Mutating a minibinder against a Treponema DMP19 domain

How do you bind a surface where carboxylates, amides and aromatic rings sit side by side? Hydrophobic groups need to be buried, but covering a polar group costs it its water, so the binder has to supply a replacement partner. The target here is the DNA mimic protein DMP19 C-terminal domain-containing protein from Treponema, and the binder is an 81-residue helical minibinder. All structures and changes in binding below are predictions, and none has been measured.

Target sequence: MFWGNDLGNWKEYESLNKKTLFGNEEYWKKYIGISATLAKEIPQAFLYEVVCCYSYYVIGNSENEEMRQKFLELPEILRYTMLIGLYEGEINNGGFAQFYDNIGYIVFELQKGLKFFGLKKNKKLIDKSISLIKKRIDISNYYELCSKEELPLDEIDDELSKLDDRFYEYPEDFTEIINSYLDKNREQLITIK

Starting binder: MRRRSKRVYRVIYLLIEVVAKARIEKGNEEEAIEAYRKAIEEVDDLPRPPIFEAIKIISEAFGVSEIEIFFVYLRVARELR

Backbone model:
């Protein structure tokens, strides 16, 4: 059970933070980056979360087109990891409907990130959600409709709920897939030289 | 107009509960209960909080960094089915 293991996870998190400065706000305020030392010291099992947290800190809580511009400024490996973290977060928070309401601006870049990591099952879910929207709008208007909160989400809500259910099954272990990729490419995570 | 997703309450409330429980187990019970109540009240006042806003609310209520809350959120989300 998560709560039975939460105490262990919190202790492990505290140990990781002490050792690697992961989650240390004083470090991030001063350096705003992943040093060569930190990139080497992050345990493989935490790479996804640490990279997501770094990207979170760097881009802040920007919204809409500003958020998209900040994502585009990140190196691809950080960008795609963060986008998948936000995708996971928004779907678990309120499904595909909430994903489109809150961060629909990033959907096409997220598509690229899912392909980048070879997350085929999650890419199918996103592709299907885009297909449902394309049937109801001229896709050339997507960003305008997204910014006006006028995507036809209510009209496809039942179909989006089916995609939510598929996501909640976690049909592929995307965290482990991403962790493995990041572990093999730790040198690409370094932003402080 | 937009339907409120029942999922949003489950994950956010579970996250608040997990953070509060961890703080209680570290001996901060009275402070953790007050933070829990504050976080619940603020979340209840929002029709559809984005995850970043929920993280802010929880971070301010418990005095835990937004980065730590996001880390916990990513792990908690996998415990829901």
């Amino acid at each position: 059970m998560f709560w039975g293991n939460d105490l262990g996870n919190w202790k492990e998190y505290e140990s990781l933070n002490k050792k690697t400065l992961f989650g240390n706000e004083e470090y991030w305020k001063k350096y705003i980056g992943i040093s060569a030392t930190l990139a080497k010291e992050i345990p493989q099992a935490f790479l996804y979360e640490v990279v997501c947290c770094y990207s979170y800190y760097v881009i802040g809580n920007s919204e809409n087109e500003e958020m998209r511009q900040k994502f585009l400024e990140l190196p691809e490996i950080l960008r795609y990891t963060m986008l998948i973290g936000l995708y996971e977060g928004e779907i678990n928070n309120g499904g595909f409907a909430q994903f489109y309401d809150n961060i629909g601006y990033i959907v096409f870049e997220l598509q690229k990130g899912l392909k980048f990591f070879g997350l085929k099952k999650n890419k199918k879910l996103i592709d299907k959600s885009i297909s449902l929207i394309k049937k109801r709008i001229d896709i050339s208007n997507y960003y305008e409709l997204c910014s006006k909160e006028e995507l036809p989400l209510d009209e496809i809500d039942d179909e989006l709920s089916k995609l939510d259910d598929r996501f909640y099954e976690y049909p592929e272990d995307f965290t482990e897939i991403i962790n493995s990729y990041l572990d093999k490419n730790r040198e690409q995570l370094i932003t402080i030289k | 107009m937009r339907r409120r997703s029942k999922r949003v309450y489950r994950v956010i409330y579970l996250l608040i509960e997990v953070v509060a429980k961890a703080r209680i187990e570290k001996g901060n019970e009275e402070e953790a209960i007050e933070a829990y109540r504050k976080a619940i009240e603020e979340v209840d006042d929002l029709p559809r909080p984005p995850i970043f806003e929920a993280i802010k609310i929880i971070s301010e209520a418990f005095g835990v960094s937004e980065i730590e809350i996001f880390f916990v959120y990513l792990r908690v989300a996998r415990e829901l089915r």

Mutations are always in the binder. Each design is compared with the parent sequence, meaning the best one up to that point.

1. S5->A/F52->W/E68->R is inferior by the score and is discarded. In the parent, loop residue S5 grazes target G94, F52 on helix 3 lies against target Y56 and L86, and E68 on helix 4 meets target Y13. The mutant cannot be placed reliably. A bulkier ring at 52 or the charge reversal at 68 could be responsible, but their effects cannot be separated.

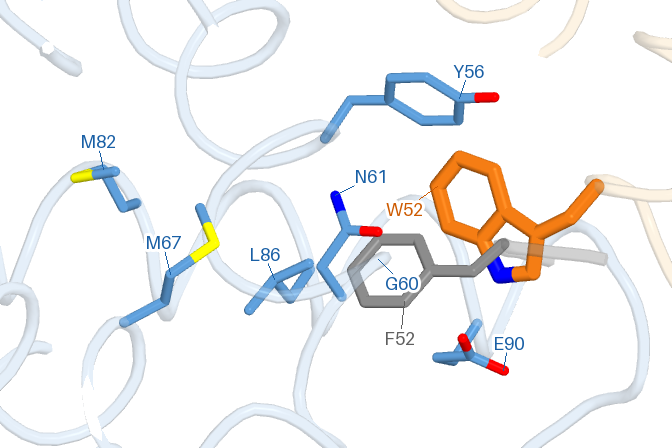
F52->W near target Y56, L86 and E90, with the old side chain gray, the new one orange and target residues blue. The close-ups each come from a single predicted structure, whose polar contacts are dashed; only those that persist from model to model count as bonds in the text.

2. With R2->K/E79->L/R81->S, predicted affinity is essentially unchanged, so the parent stays. Lysine at 2 gives up the arginine's salt bridge to target E149 and its contact with D101. At the other end, L79 brushes target W3 and S81 rests on target Y170, with the binder slightly differently or otherwise repositioned. The R2 bridge seems dispensable, unless these changes offset its loss.

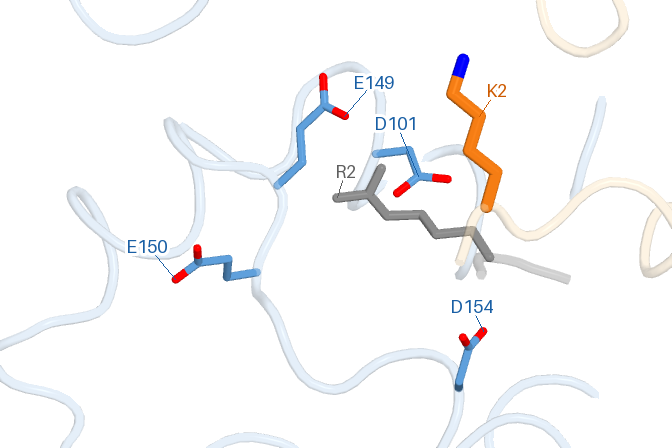
R2->K with target D101, E149 and D154.

3. The calculation disfavors V8->I/I67->E, which yields no dependable binding geometry and is dropped. V8, in the N-terminal loop, originally touches target N93, while I67 on helix 4 sits among target W28, C53 and Y57. Putting a carboxylate in that hydrophobic patch is a plausible cause, though the extra bulk at 8 may also count.

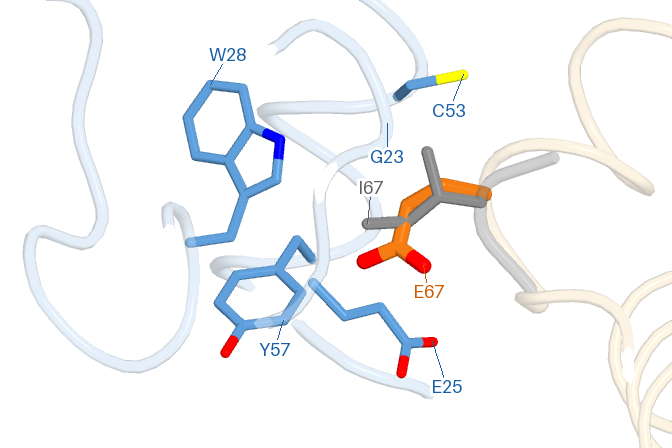
I67->E laid onto the parent's pose, with target W28, C53 and Y57.

4. Predicted affinity rises with V8->G/A77->V, and this becomes the parent sequence. Where valine simply leaned on target N93, G8 makes a backbone-to-backbone hydrogen bond with it, perhaps because glycine lets the loop approach more closely. On helix 4, residue 77 trades target N92 for E88. The binder also resettles, gaining a hydrogen bond from K56 to target N61 while V18 leaves target W3, so neither mutation can take sole credit.

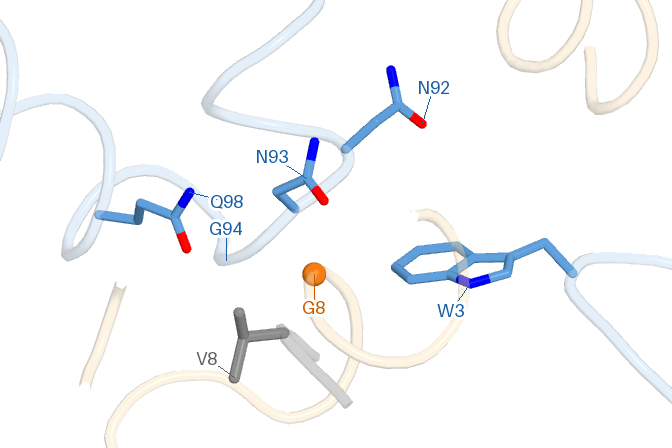
V8->G beside target N92, N93 and G94.

5. R48->A/R78->W is expected to hurt and is not kept. Alanine removes the loop contact between R48 and target A97. On helix 4, tryptophan lies against target Y48 and E49 and hydrogen-bonds to E88, but sacrifices the arginine's salt bridge to E49 and its bond to the A45 backbone. The binder moves as well. Losing two positive charges against an acidic target may outweigh what the ring adds.

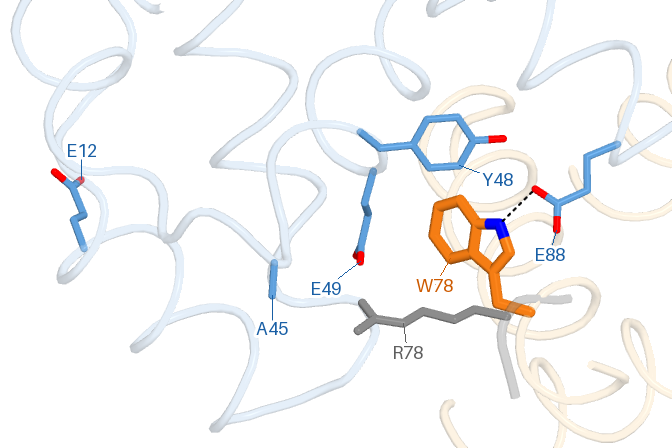
R78->W with target Y48, E49 and E88.

6. For L74->A/R81->I, predicted affinity is much lower, and the parent is retained. L74 on helix 4 had covered target E49 and C52, while the terminal R81 formed a salt bridge with target E88 and lay along Y170 and T175. No trustworthy complex emerges for the mutant. Alanine probably leaves a gap at 74, and isoleucine cannot pair with a carboxylate, although the damage may be uneven between them.

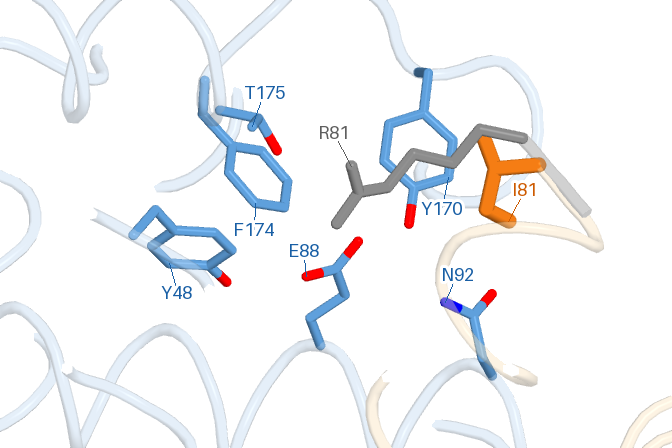
R81->I near target E88, Y170 and T175.

7. K6->E/R7->E/Y73->A is strongly disfavored by the calculation and is set aside, with no reliable placement on the target. In the parent, K6 has no stable partner, R7 rests on target Y168, and Y73 on helix 4 hydrogen-bonds to target N93 and the G89 backbone. Two charge reversals should repel an acidic surface, and alanine removes both the ring and its hydroxyl. Either could explain the result.

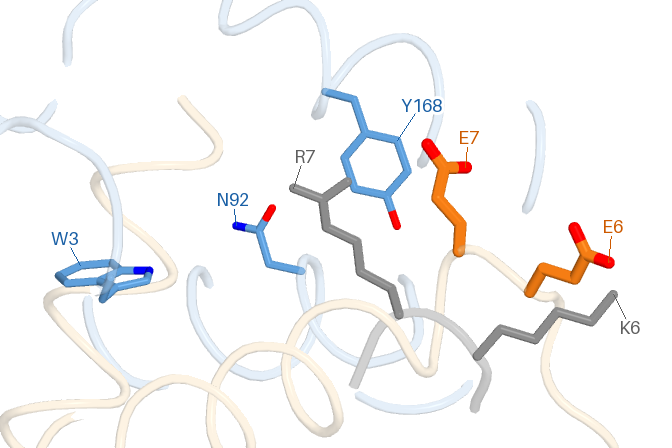
K6->E and R7->E with target W3, N92 and Y168.

8. The loop mutations P50->V/V64->Q lower predicted affinity and are not carried forward. P50 sits against target N102, whereas valine only skims N102 and E90. Q64 loses the faint contact that V64 had with target L21. As the binder moves, neighboring I51 loses its backbone hydrogen bond to target E90. A branched side chain at 50 may fit this turn poorly, but the glutamine is not ruled out.

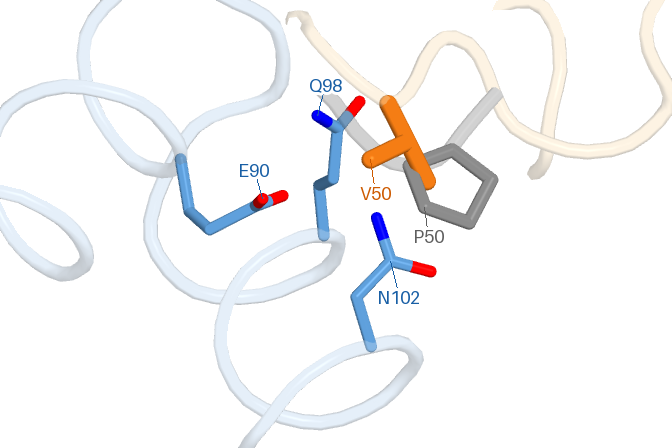
P50->V with target E90, Q98 and N102.

9. F52->L/L74->R is far superior by the score and becomes the parent sequence. R74 keeps the leucine's contacts with target E49 and C52, then adds salt bridges to E49 and E88 and hydrogen bonds to Y48 and the G85 backbone. Arginine seems well suited here, with a stem to fill the space and a charged tip to satisfy the acids. The smaller L52 still reaches target Y56 and L86, and the repositioned binder gains a backbone bond from V11 to target N93. The contacts point toward R74, although it is not tested alone.

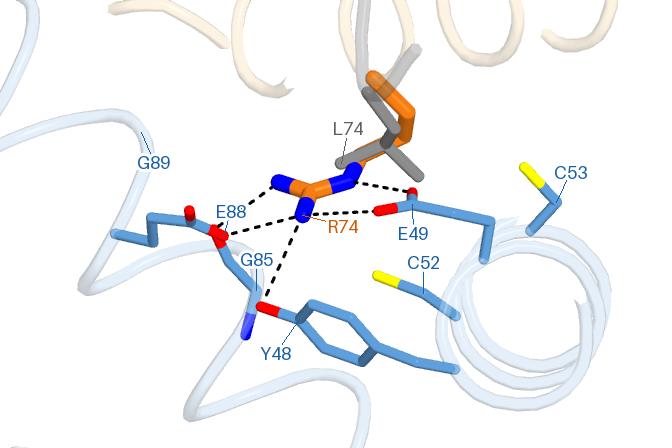
L74->R among target Y48, E49, G85 and E88.

10. Predicted affinity is higher for R48->K/P50->S/S65->P, which takes over as parent. All three are loop positions. K48 still touches target D101, but its salt bridge moves from there to E149. S50 keeps the contact with target N102, and residue 65 has no lasting partner before or after. The benefit may be indirect, since the N-terminal loop gains hydrogen bonds from S5 to target Q98 and between the backbones of K6 and target G94.

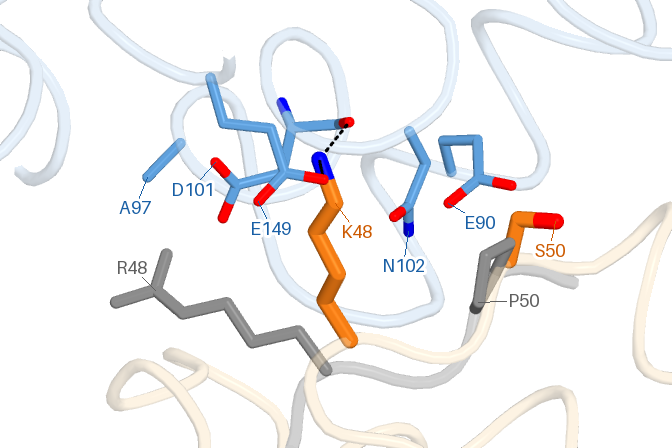
R48->K and P50->S with target D101, N102 and E149.

11. Y9->F/V11->M/I67->P brings a large fall in predicted affinity and is rejected. Y9 in the loop and V11 on helix 1 both bond to target N93 through their backbones. F9 and M11 lose those bonds, and the S5 and K6 bonds just described go too, although G8 gains one to N93. P67 trades target C53 for W28 while keeping Y57. Disruption around N93 looks costly, but proline may also disturb helix 4.

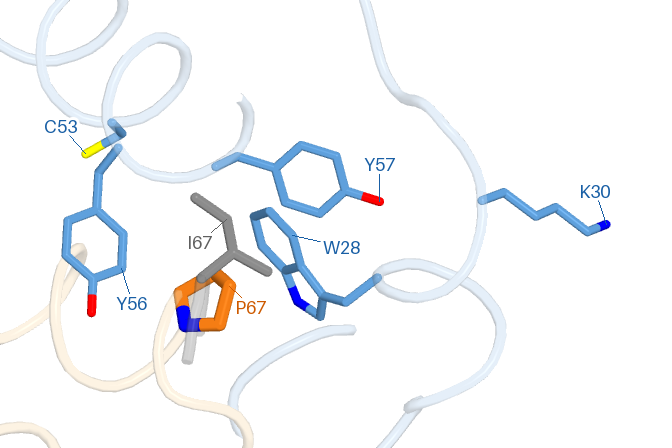
I67->P with target W28, C53 and Y57.

12. D44->K/I55->T is about level with the parent by the score and does not replace it. Residue 44 on helix 2 has no consistent target contact with either charge. On helix 3, threonine grazes target Y56 and N61 just as isoleucine does. Both positions appear peripheral.

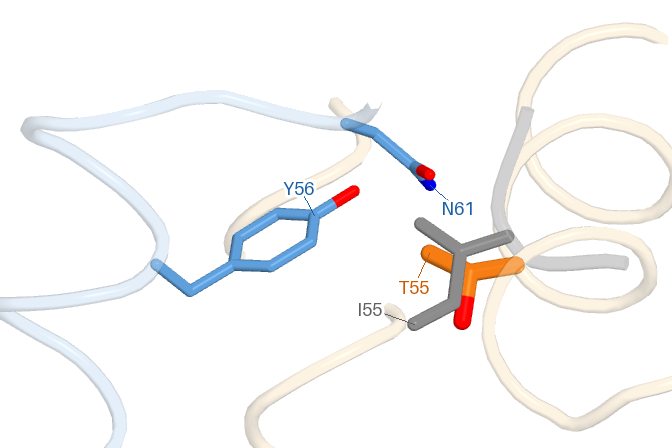
I55->T beside target Y56 and N61.

13. Predicted affinity falls for D44->K/Y73->I, so the parent stands. K44 again stays clear of the target, and its presence in the neutral design 12 makes Y73->I the likely cause. Tyrosine lies over target G89 and hydrogen-bonds to the G85 backbone, while isoleucine does neither. Glycine leaves a helix surface exposed, which probably suits a flat ring with a hydroxyl.

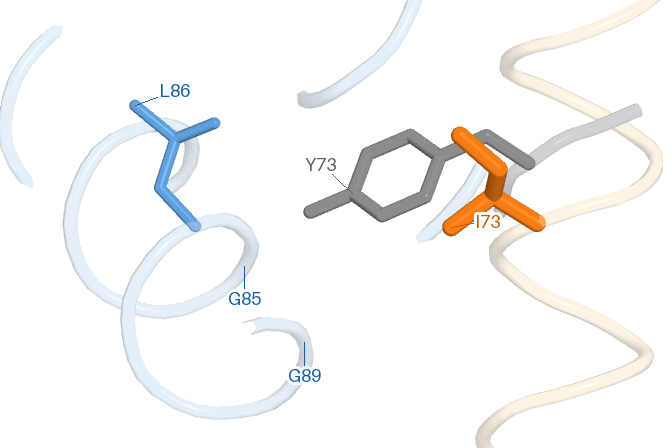
Y73->I with target G85, L86 and G89.

14. V11->P/K26->D is expected to hurt badly and is dropped. P11 still touches target N92 and N93, but the backbone bond to N93 disappears, consistent with proline having no amide hydrogen. The loop bonds from S5, K6 and Y9 are lost too. K26, further along helix 1, only brushes target F22, so position 11 is the stronger suspect, although the added negative charge could contribute.

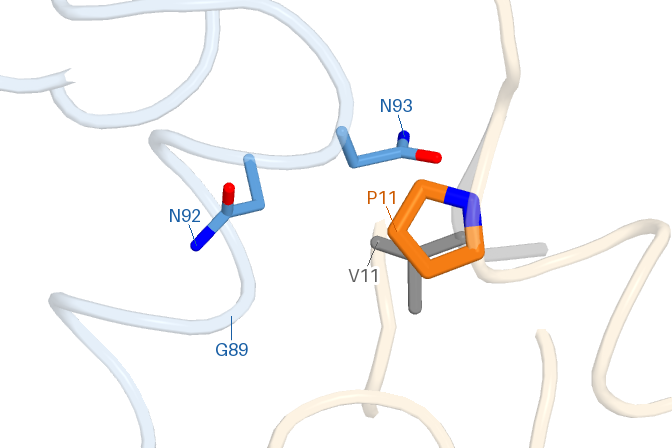
V11->P with target G89, N92 and N93.

15. K56->R/E68->P is inferior by the score and is not adopted. On helix 3, R56 stays bonded to target N61 and adds a salt bridge to E63. P68, however, touches target T20 in place of the glutamate's F22 and W28, and the distant S5 and K6 hydrogen bonds vanish. Proline may distort the start of helix 4, which would show how a new salt bridge can be outweighed by a poorer overall fit.

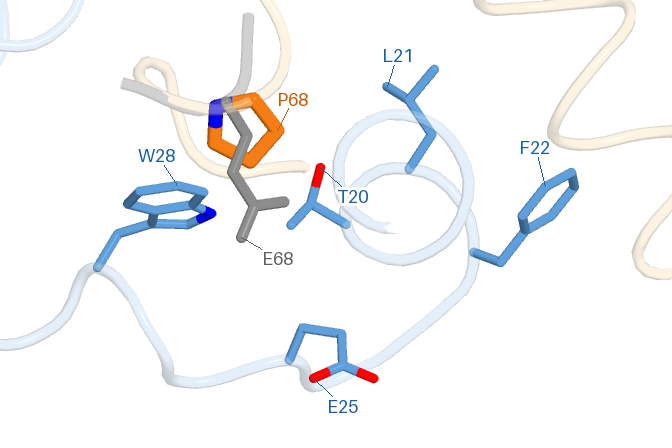
E68->P with target T20, F22 and W28.

The best overall is design 10, carrying V8->G/R48->K/P50->S/F52->L/S65->P/L74->R/A77->V. Its predicted affinity is far higher than that of the starting binder, and its interface is modelled with confidence.

Final binder: MRRRSKRGYRVIYLLIEVVAKARIEKGNEEEAIEAYRKAIEEVDDLPKPSILEAIKIISEAFGVPEIEIFFVYRRVVRELR

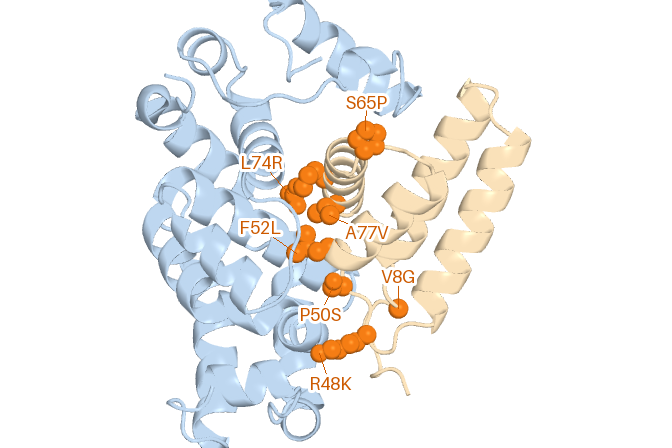
The final complex, with the target pale blue, the binder pale orange and side chains that differ from the start as orange spheres.

For this target, the predictions favor a helix whose chemistry changes along its length. Hydrophobic I67, F70 and F71 on binder helix 4 cover the patch formed by target W28, C53, Y56 and Y57. Further along, the calculation prefers tyrosine at 73 over target G89 and arginine at 74 between target E49 and E88, with R81 pairing with the same acids. On helix 3, I51 meets target E90, and leucine is enough at 52 to cover target L86.

The other anchor depends largely on backbone. Binder residues 5 to 12 hydrogen-bond around target N93, G94 and Q98, and the favored designs have glycine at 8 and valine at 11. Basic residues at 3, 6 and 48 meet nearby target acids, while 44 and 55 appear tolerant.

The predictions argue against acids at 6, 7 or 67, prolines at 11, 67 or 68, shortening 73 or 74, and replacing interface arginines with hydrophobic residues. Most of these changes come bundled with others, so each warning remains an inference.